Biochemist: A lone tryptophan sits on a strand of our target, a type II toxin-antitoxin HicA family toxin from a Planctomycetaceae bacterium. Its sequence is: MPKLPGVNHQDAIRALEKAGFWVERQGKHVVMTDGARTVTIPRHNPVNAITMGNIVRDAGLTNDEFRKLLLVLTGLTDGCSGPAARAAEPRR

The starting nanobody, numbered sequentially rather than by an antibody scheme, is: QVQLQESGGGLVQAGGSLRLSCAKSGRDDDIYYMGWFRQAPGKEREFVAAITSRDGVINYADSVKGRFTILRDKGMNTAYLQMNSLEPEDTAVYYCAALDLDYDDDDDGYFWGQGTQVTVSS

A model of the two together, with the target as the first chain:
Amino acid sequence: MPKLPGVNHQDAIRALEKAGFWVERQGKHVVMTDGARTVTIPRHNPVNAITMGNIVRDAGLTNDEFRKLLLVLTGLTDGCSGPAARAAEPRR
Amino acid sequence: QVQLQESGGGLVQAGGSLRLSCAKSGRDDDIYYMGWFRQAPGKEREFVAAITSRDGVINYADSVKGRFTILRDKGMNTAYLQMNSLEPEDTAVYYCAALDLDYDDDDDGYFWGQGTQVTVSS
């Protein structure tokens, strides 16, 4: 199962907005909702990978769906989807 | 300092329409999105609509979907909220909000207007 990359909280928020979430309130953490589900995003750069995985699951997304949304945010850089998605996965 | 000024509020009968405007002035930081929140008497402030500056992603609260439309000008200096099919439950003070998501630790990144009253009579 591919791991999520190191994700800054700003990019996580942008990806979740493309999944239909908006910022409900903001403070020490960012609280986002789609009207049915609520997730809380810590303001870390990067967000801890386990925490990010829990947020993605609670948002009703798979890791692959979330990674696709992240690539859409960076699509202005190249638009290539195949090898970059495999090559960037860190181990330990 | 970013300053926000709302206009267009007022009294309208149920089923009617209003258009709110929010003009942003002051320093031009990288505003992540502009949007609208509202606060009815005795309730917490709640999200209504927002549009992101870079990607143009629009989100609405479920209670206003299909009735409200958020619009912006090209430079994100003015945001609009077109409110159609208004209901008495839409009665609230409507606040324009601007979010700077790329802030430092001493700032939550939100800028708020003073609010404009919208009253929907039945």

Structural biologist: Every structure and every effect on binding here is computed, not measured. The starting nanobody has no reliable predicted placement on the toxin.

Biochemist: The first trial pairs Tyr32His in CDR1 with Asp100Tyr in CDR3, so neither old residue has defined contacts. What happens?

Structural biologist: There is a large predicted gain, and this becomes the baseline. His32 packs against and hydrogen-bonds to Glu17 on a target helix, while the backbone of Tyr100 bonds to target Gln26. Histidine can donate a hydrogen bond to a carboxylate, which may help fix the nanobody's position, though this trial cannot separate the two substitutions.

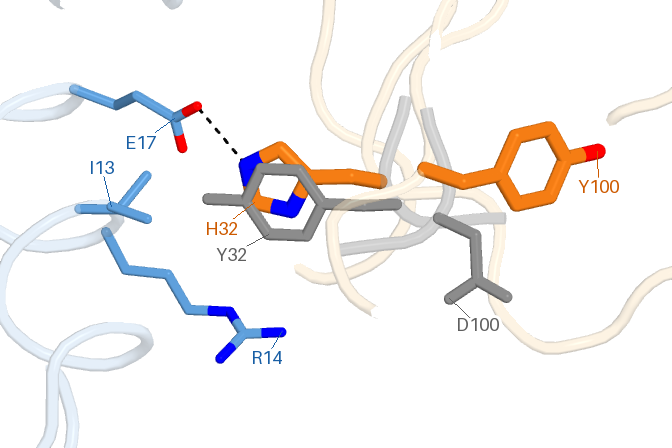
Tyr32His and Asp100Tyr near target Ile13, Arg14 and Glu17, with old side chains gray, new ones orange and target residues blue. Throughout, dashed lines are the polar contacts of just the one model drawn; the text goes by what most predictions agree on, which may be fewer bonds.

Biochemist: Thr52 in CDR2 grazes that same Glu17. What about Thr52His?

Structural biologist: It is computed to be strongly unfavorable, and no dependable binding mode remains. An imidazole ring may need more room than this spot offers.

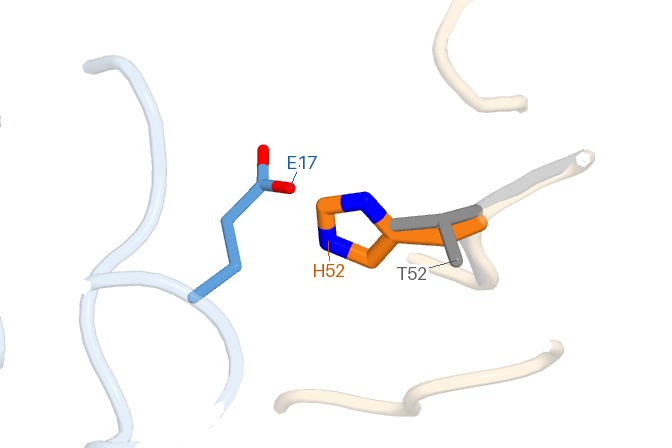
Overlay of Thr52His beside target Glu17.

Biochemist: Next come Asp107Leu and Tyr110Val in CDR3. The aspartate brushes target Gln26 and Gly27, and the tyrosine hydrogen-bonds to the backbone of target Val23.

Structural biologist: Together they are predicted to impair binding severely, leaving the placement uncertain. Valine is short and has no side-chain donor for the target strand, which could matter, but the leucine may also contribute.

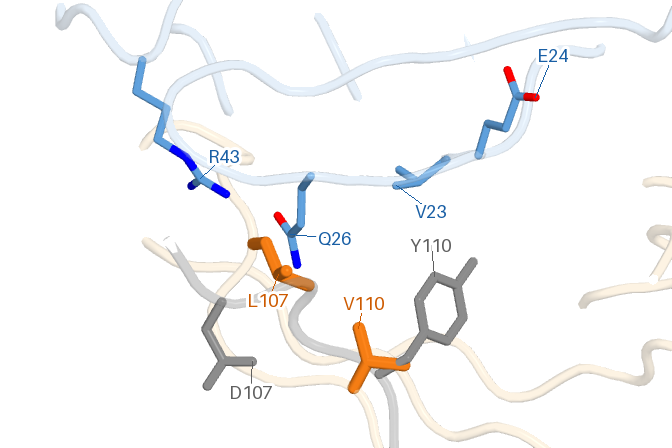
Overlay of Asp107Leu and Tyr110Val with target Val23, Glu24, Gln26 and Arg43.

Biochemist: And Asp55Leu with Asp106Pro? Asp55 in CDR2 lightly touches target Lys18, Leu73 and Thr77, while Asp106 in CDR3 skims target Gly27 and Lys28.

Structural biologist: That gives a large predicted loss, with no settled complex. Both substitutions remove a negative charge near a target lysine, and proline also restricts the loop's backbone. Either effect could be responsible.

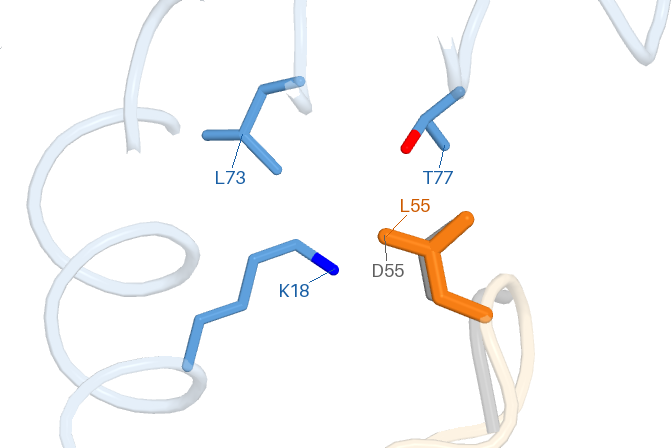
Overlay of Asp55Leu near target Lys18, Leu73 and Thr77.

Biochemist: Tyr100 and Asp108 in CDR3 both bond to target Gln26 through their backbones. How do Tyr100Trp and Asp108Val fare?

Structural biologist: The pair is computed to be highly unfavorable, and the nanobody's position becomes unclear. Backbone bonds could in principle survive both substitutions, so the contacts don't explain it. The bulky indole or the nonpolar valine may disturb the loop.

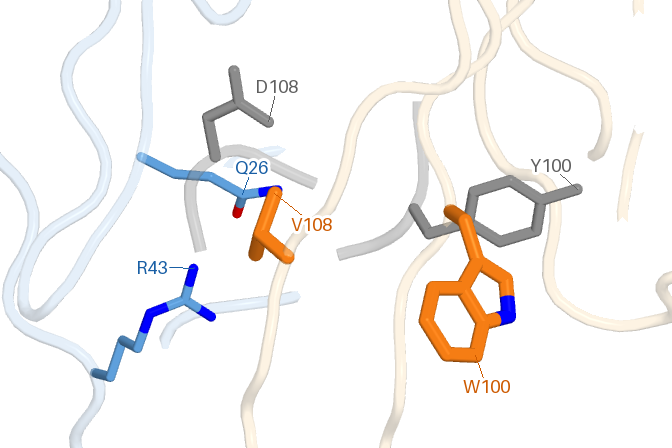
Overlay of Tyr100Trp and Asp108Val with target Gln26 and Arg43.

Biochemist: What about Tyr33Arg with Asp105Tyr? Tyr33 in CDR1 hydrogen-bonds to the backbone of target Val23, and Asp105 in CDR3 just reaches target Gly27.

Structural biologist: The predicted loss is again large, and no trustworthy placement emerges. A flexible arginine may be a poor stand-in for a rigid ring that holds its hydroxyl against the strand, although the new tyrosine could be at fault too.

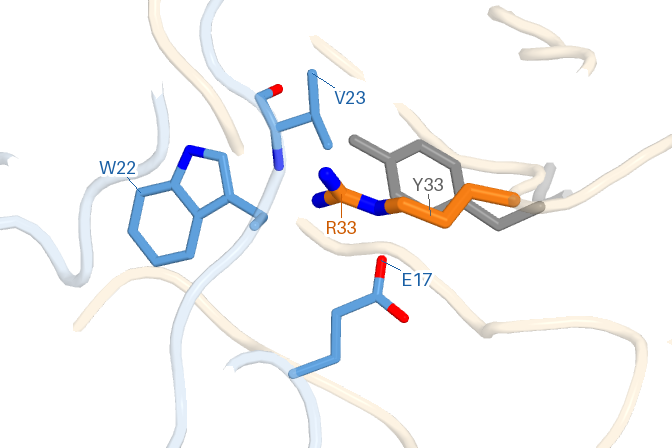
Overlay of Tyr33Arg near target Glu17, Trp22 and Val23.

Biochemist: Now take Tyr100Leu and Leu101Tyr in CDR3. Tyr100 has its backbone bond to target Gln26. Leu101 rests on target Ile13 and bonds through its backbone to target Arg43.

Structural biologist: These are predicted to impair binding, though more moderately. Leu100 keeps the Gln26 bond, but Tyr101 lies against target Gln10 and Arg14, giving up both of the leucine's contacts. The nanobody shifts, bringing its Tyr33, Asp55 and Leu99 against target Val23, Lys18 and Gln26, respectively. The ring may not fit the hydrophobic spot that leucine occupies.

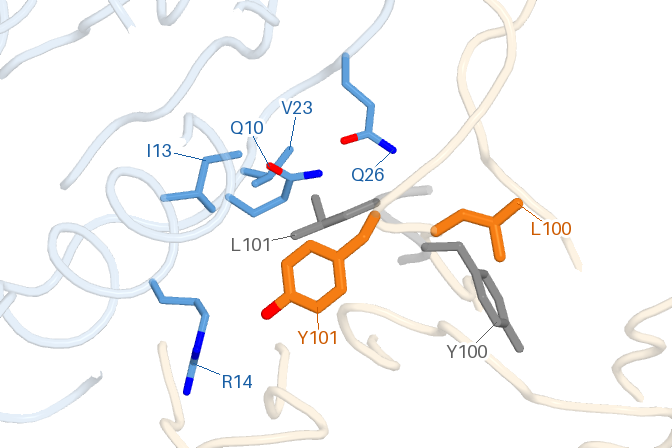
Tyr100Leu and Leu101Tyr with target Gln10, Ile13, Arg14, Val23 and Gln26.

Biochemist: Suppose Thr52Ile is combined with Tyr110Gly. The old residues offer a light touch on target Glu17 and a bond to the target Val23 backbone.

Structural biologist: The combination is computed to be very unfavorable and yields no reliable complex. Isoleucine puts a larger, nonpolar group beside a carboxylate, and glycine leaves no side chain to reach the strand. Both are plausible causes.

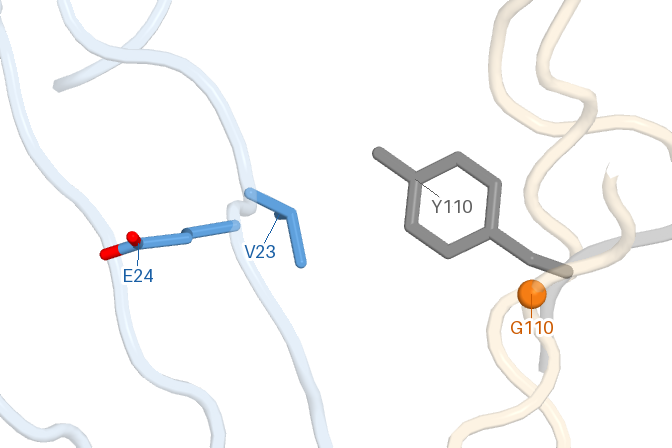
Tyr110Gly beside target Val23 and Glu24.

Biochemist: What does Tyr110Arg do alone, replacing that same hydrogen-bonding tyrosine?

Structural biologist: It is predicted to improve binding and joins the baseline. Arg110 bonds to the backbone of target Glu24 in place of Val23. Its length and multiple donors probably suit the strand's carbonyls, and its charge may complement the glutamate. That fits the losses with valine and glycine, though each of those came with another substitution.

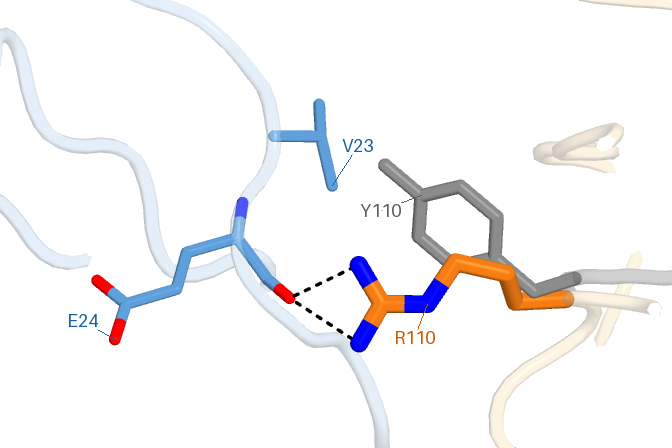
Tyr110Arg beside target Val23 and Glu24.

Biochemist: Also in CDR3, Leu99 sits against target Val23 and Gly109 grazes target Gln26. What follows from Leu99Tyr with Gly109Ala?

Structural biologist: A large predicted loss. Tyr99 spreads along the target from Val23 to Gln26 and bonds to the Arg25 backbone, while Ala109 still only grazes Gln26. Nanobody Asp102 gains a backbone bond to target Arg43, and nanobody Tyr103 meets target His9. However, the backbone bonds from Leu101 to target Arg43 and Asp108 to target Gln26 disappear. The extra bulk seems to rearrange CDR3 at a cost the added contacts don't repay.

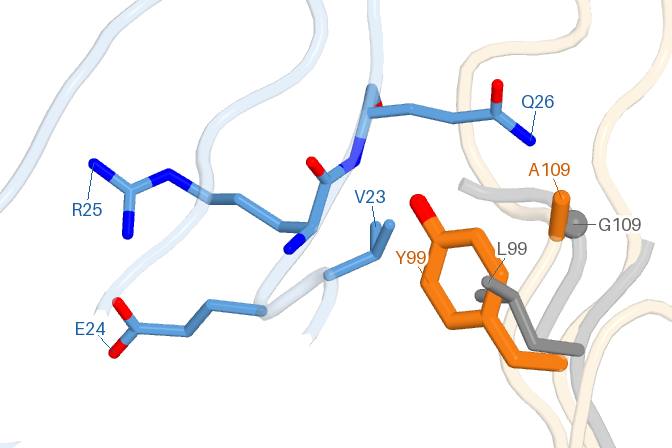
Leu99Tyr and Gly109Ala along target Val23, Glu24, Arg25 and Gln26.

Biochemist: Asp104 in CDR3 has no consistent contact with the target. What about Asp104Glu?

Structural biologist: It is computed to be essentially neutral, so the baseline keeps Asp104. The glutamate only just reaches target Gly27, and the same charge at the edge of the interface presumably changes little.

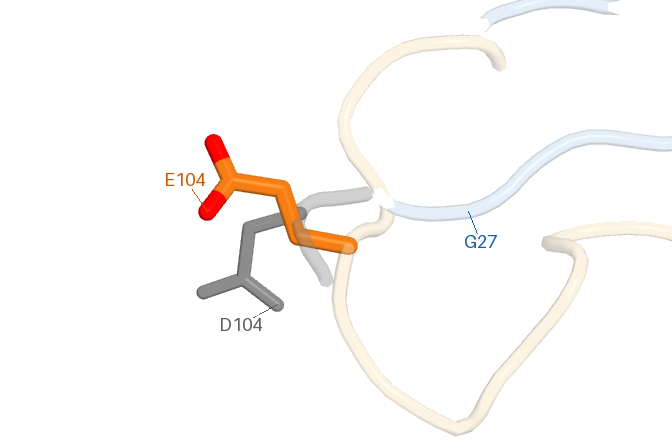
Overlay of Asp104Glu near target Gly27.

Biochemist: And Asp104Asn at that position together with Tyr100Asp, which restores the starting residue where the backbone bonds to target Gln26?

Structural biologist: Predicted binding is about the same, and the baseline stands. Asp100 keeps the backbone bond, and Asn104 makes no lasting contact. The tyrosine ring therefore looks dispensable, which points to His32 as the likelier source of the first trial's gain.

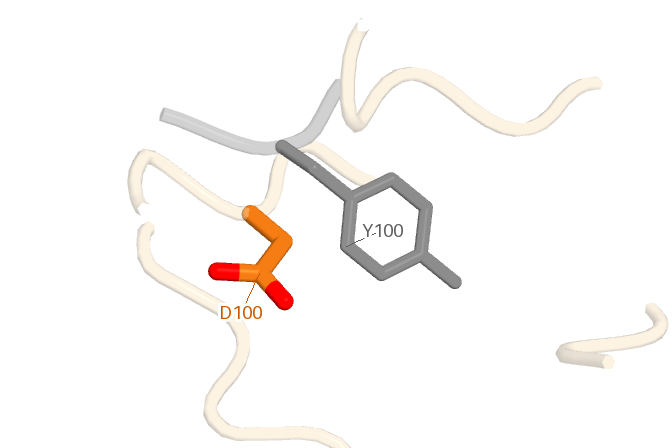
Tyr100Asp, with no target residue close enough to be drawn.

Biochemist: Consider Ile58Arg with Asp108Thr. Ile58 in CDR2 has no regular target contact, and Asp108 has its backbone bond to target Gln26.

Structural biologist: The pair is computed to be favorable, and both enter the baseline. Neither new residue contacts the target consistently, and the Gln26 bond from position 108 is gone. Elsewhere, nanobody Leu101 now packs against target Val23, and Arg110 adds a bond to that valine's backbone. The benefit looks indirect, perhaps through a better-seated CDR3, and cannot be assigned to either substitution.

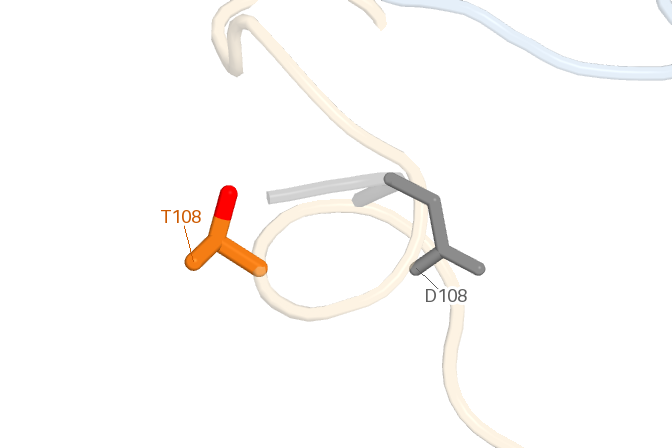
Overlay of Asp108Thr, with no target residue close enough to be drawn.

Biochemist: In CDR2, Thr52 now packs against target Glu17, and Arg54 lies against target Arg14 despite their like charges. What do Thr52Ser and Arg54Ser do?

Structural biologist: They are predicted to impair binding greatly. The serines hardly touch those partners, and the nanobody shifts. Its Asp55 trades a salt bridge with target Arg14 for one with Lys18, and its Arg110 loses the bond to target Val23. The lost packing probably outweighs any relief of repulsion.

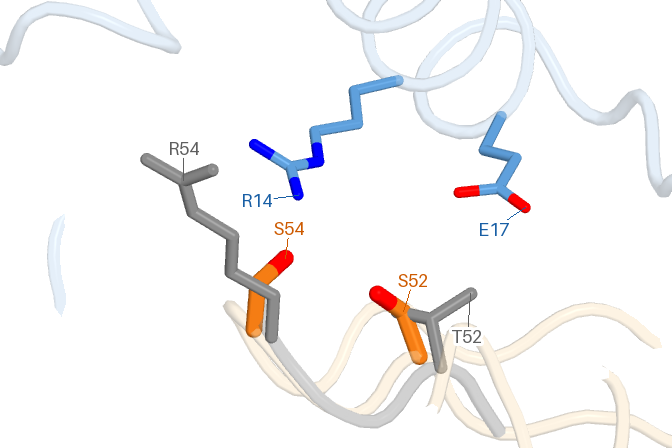
Thr52Ser and Arg54Ser facing target Arg14 and Glu17.

Biochemist: Asn59 in CDR2 hydrogen-bonds to the backbones of target Glu17 and Phe21 and rests on target Gly20. How about Asn59Tyr?

Structural biologist: This single substitution brings a large predicted loss, with no well-defined placement left. The small amide can both donate and accept hydrogen bonds where the target helix ends. Tyrosine is probably too big to reproduce that arrangement.

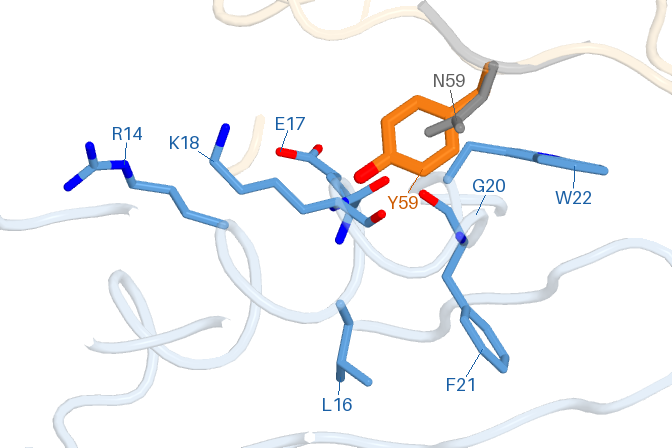
Overlay of Asn59Tyr among target Arg14, Leu16, Glu17, Lys18, Gly20, Phe21 and Trp22.

Biochemist: What about Val57Tyr with Leu101Ile? Val57 in CDR2 lies against target Glu17 and Lys18. Leu101 covers target Ile13 and Val23 and has its backbone bond to target Arg43.

Structural biologist: They are computed to be strongly unfavorable, and the binding mode becomes uncertain. Tyrosine may crowd the helix, or isoleucine's branching next to the backbone may spoil the leucine's fit. The trial can't distinguish these.

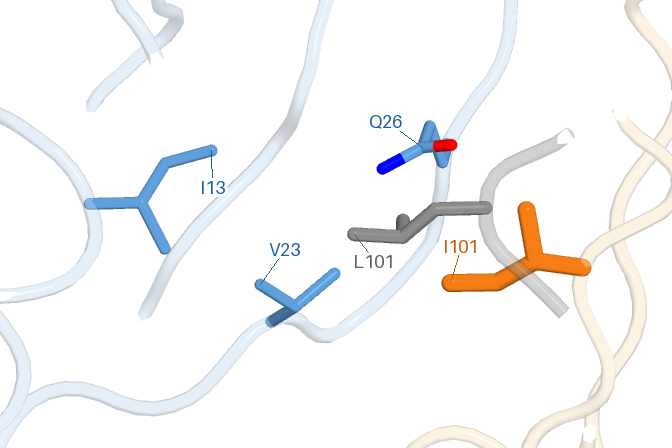
Leu101Ile near target Ile13, Val23 and Gln26.

Biochemist: Where does that leave the design?

Structural biologist: The best design carries Tyr32His, Ile58Arg, Asp100Tyr, Asp108Thr and Tyr110Arg. It shows a large predicted gain over the start and has a confidently modelled interface. Its sequence is: QVQLQESGGGLVQAGGSLRLSCAKSGRDDDIHYMGWFRQAPGKEREFVAAITSRDGVRNYADSVKGRFTILRDKGMNTAYLQMNSLEPEDTAVYYCAALYLDYDDDDTGRFWGQGTQVTVSS

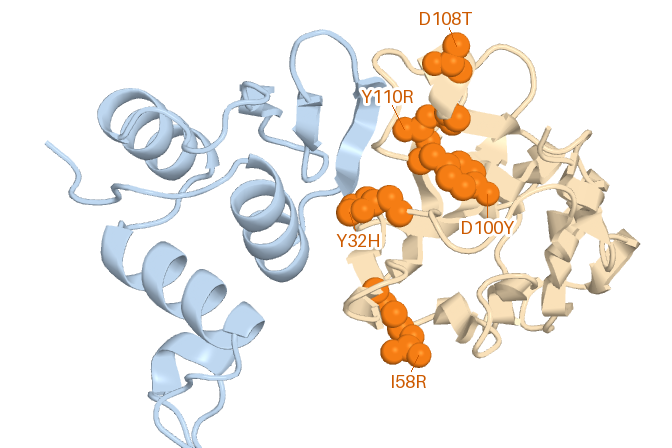
The whole final complex, with the target pale blue, the nanobody pale orange and side chains that differ from the start as orange spheres.

Biochemist: So what does this target want from a binder?

Structural biologist: On the target helix, the predictions favor compact partners around Glu17: a hydrogen-bonding His32, with Thr52 and Val57 packing alongside and the amide of Asn59 meeting the backbone. Nanobody Arg54 and Asp55 engage target Arg14 through packing and a salt bridge.

On the target strand, they favor side chains that reach the backbone of Val23 and Glu24, namely Tyr33 and a long donor such as Arg110. Leu99 and Leu101 cover the hydrophobic patch at target Val23 and Ile13, and framework Phe47 rests on that lone target tryptophan, Trp22. Nanobody positions 100, 101 and 103 bond through their backbones to target Gln26 or Arg43. Position 100 appears to accept aspartate as readily as tyrosine, and position 104 tolerates similar polar residues.

The clearest things to avoid are rings at nanobody positions 52 and 59. With less certainty, because those substitutions came in pairs, the predictions also disfavor tyrosine at 57, 99 or 101, tryptophan at 100, shortening residues 52, 54 or 110, and replacing Tyr33 or the charge of Asp55.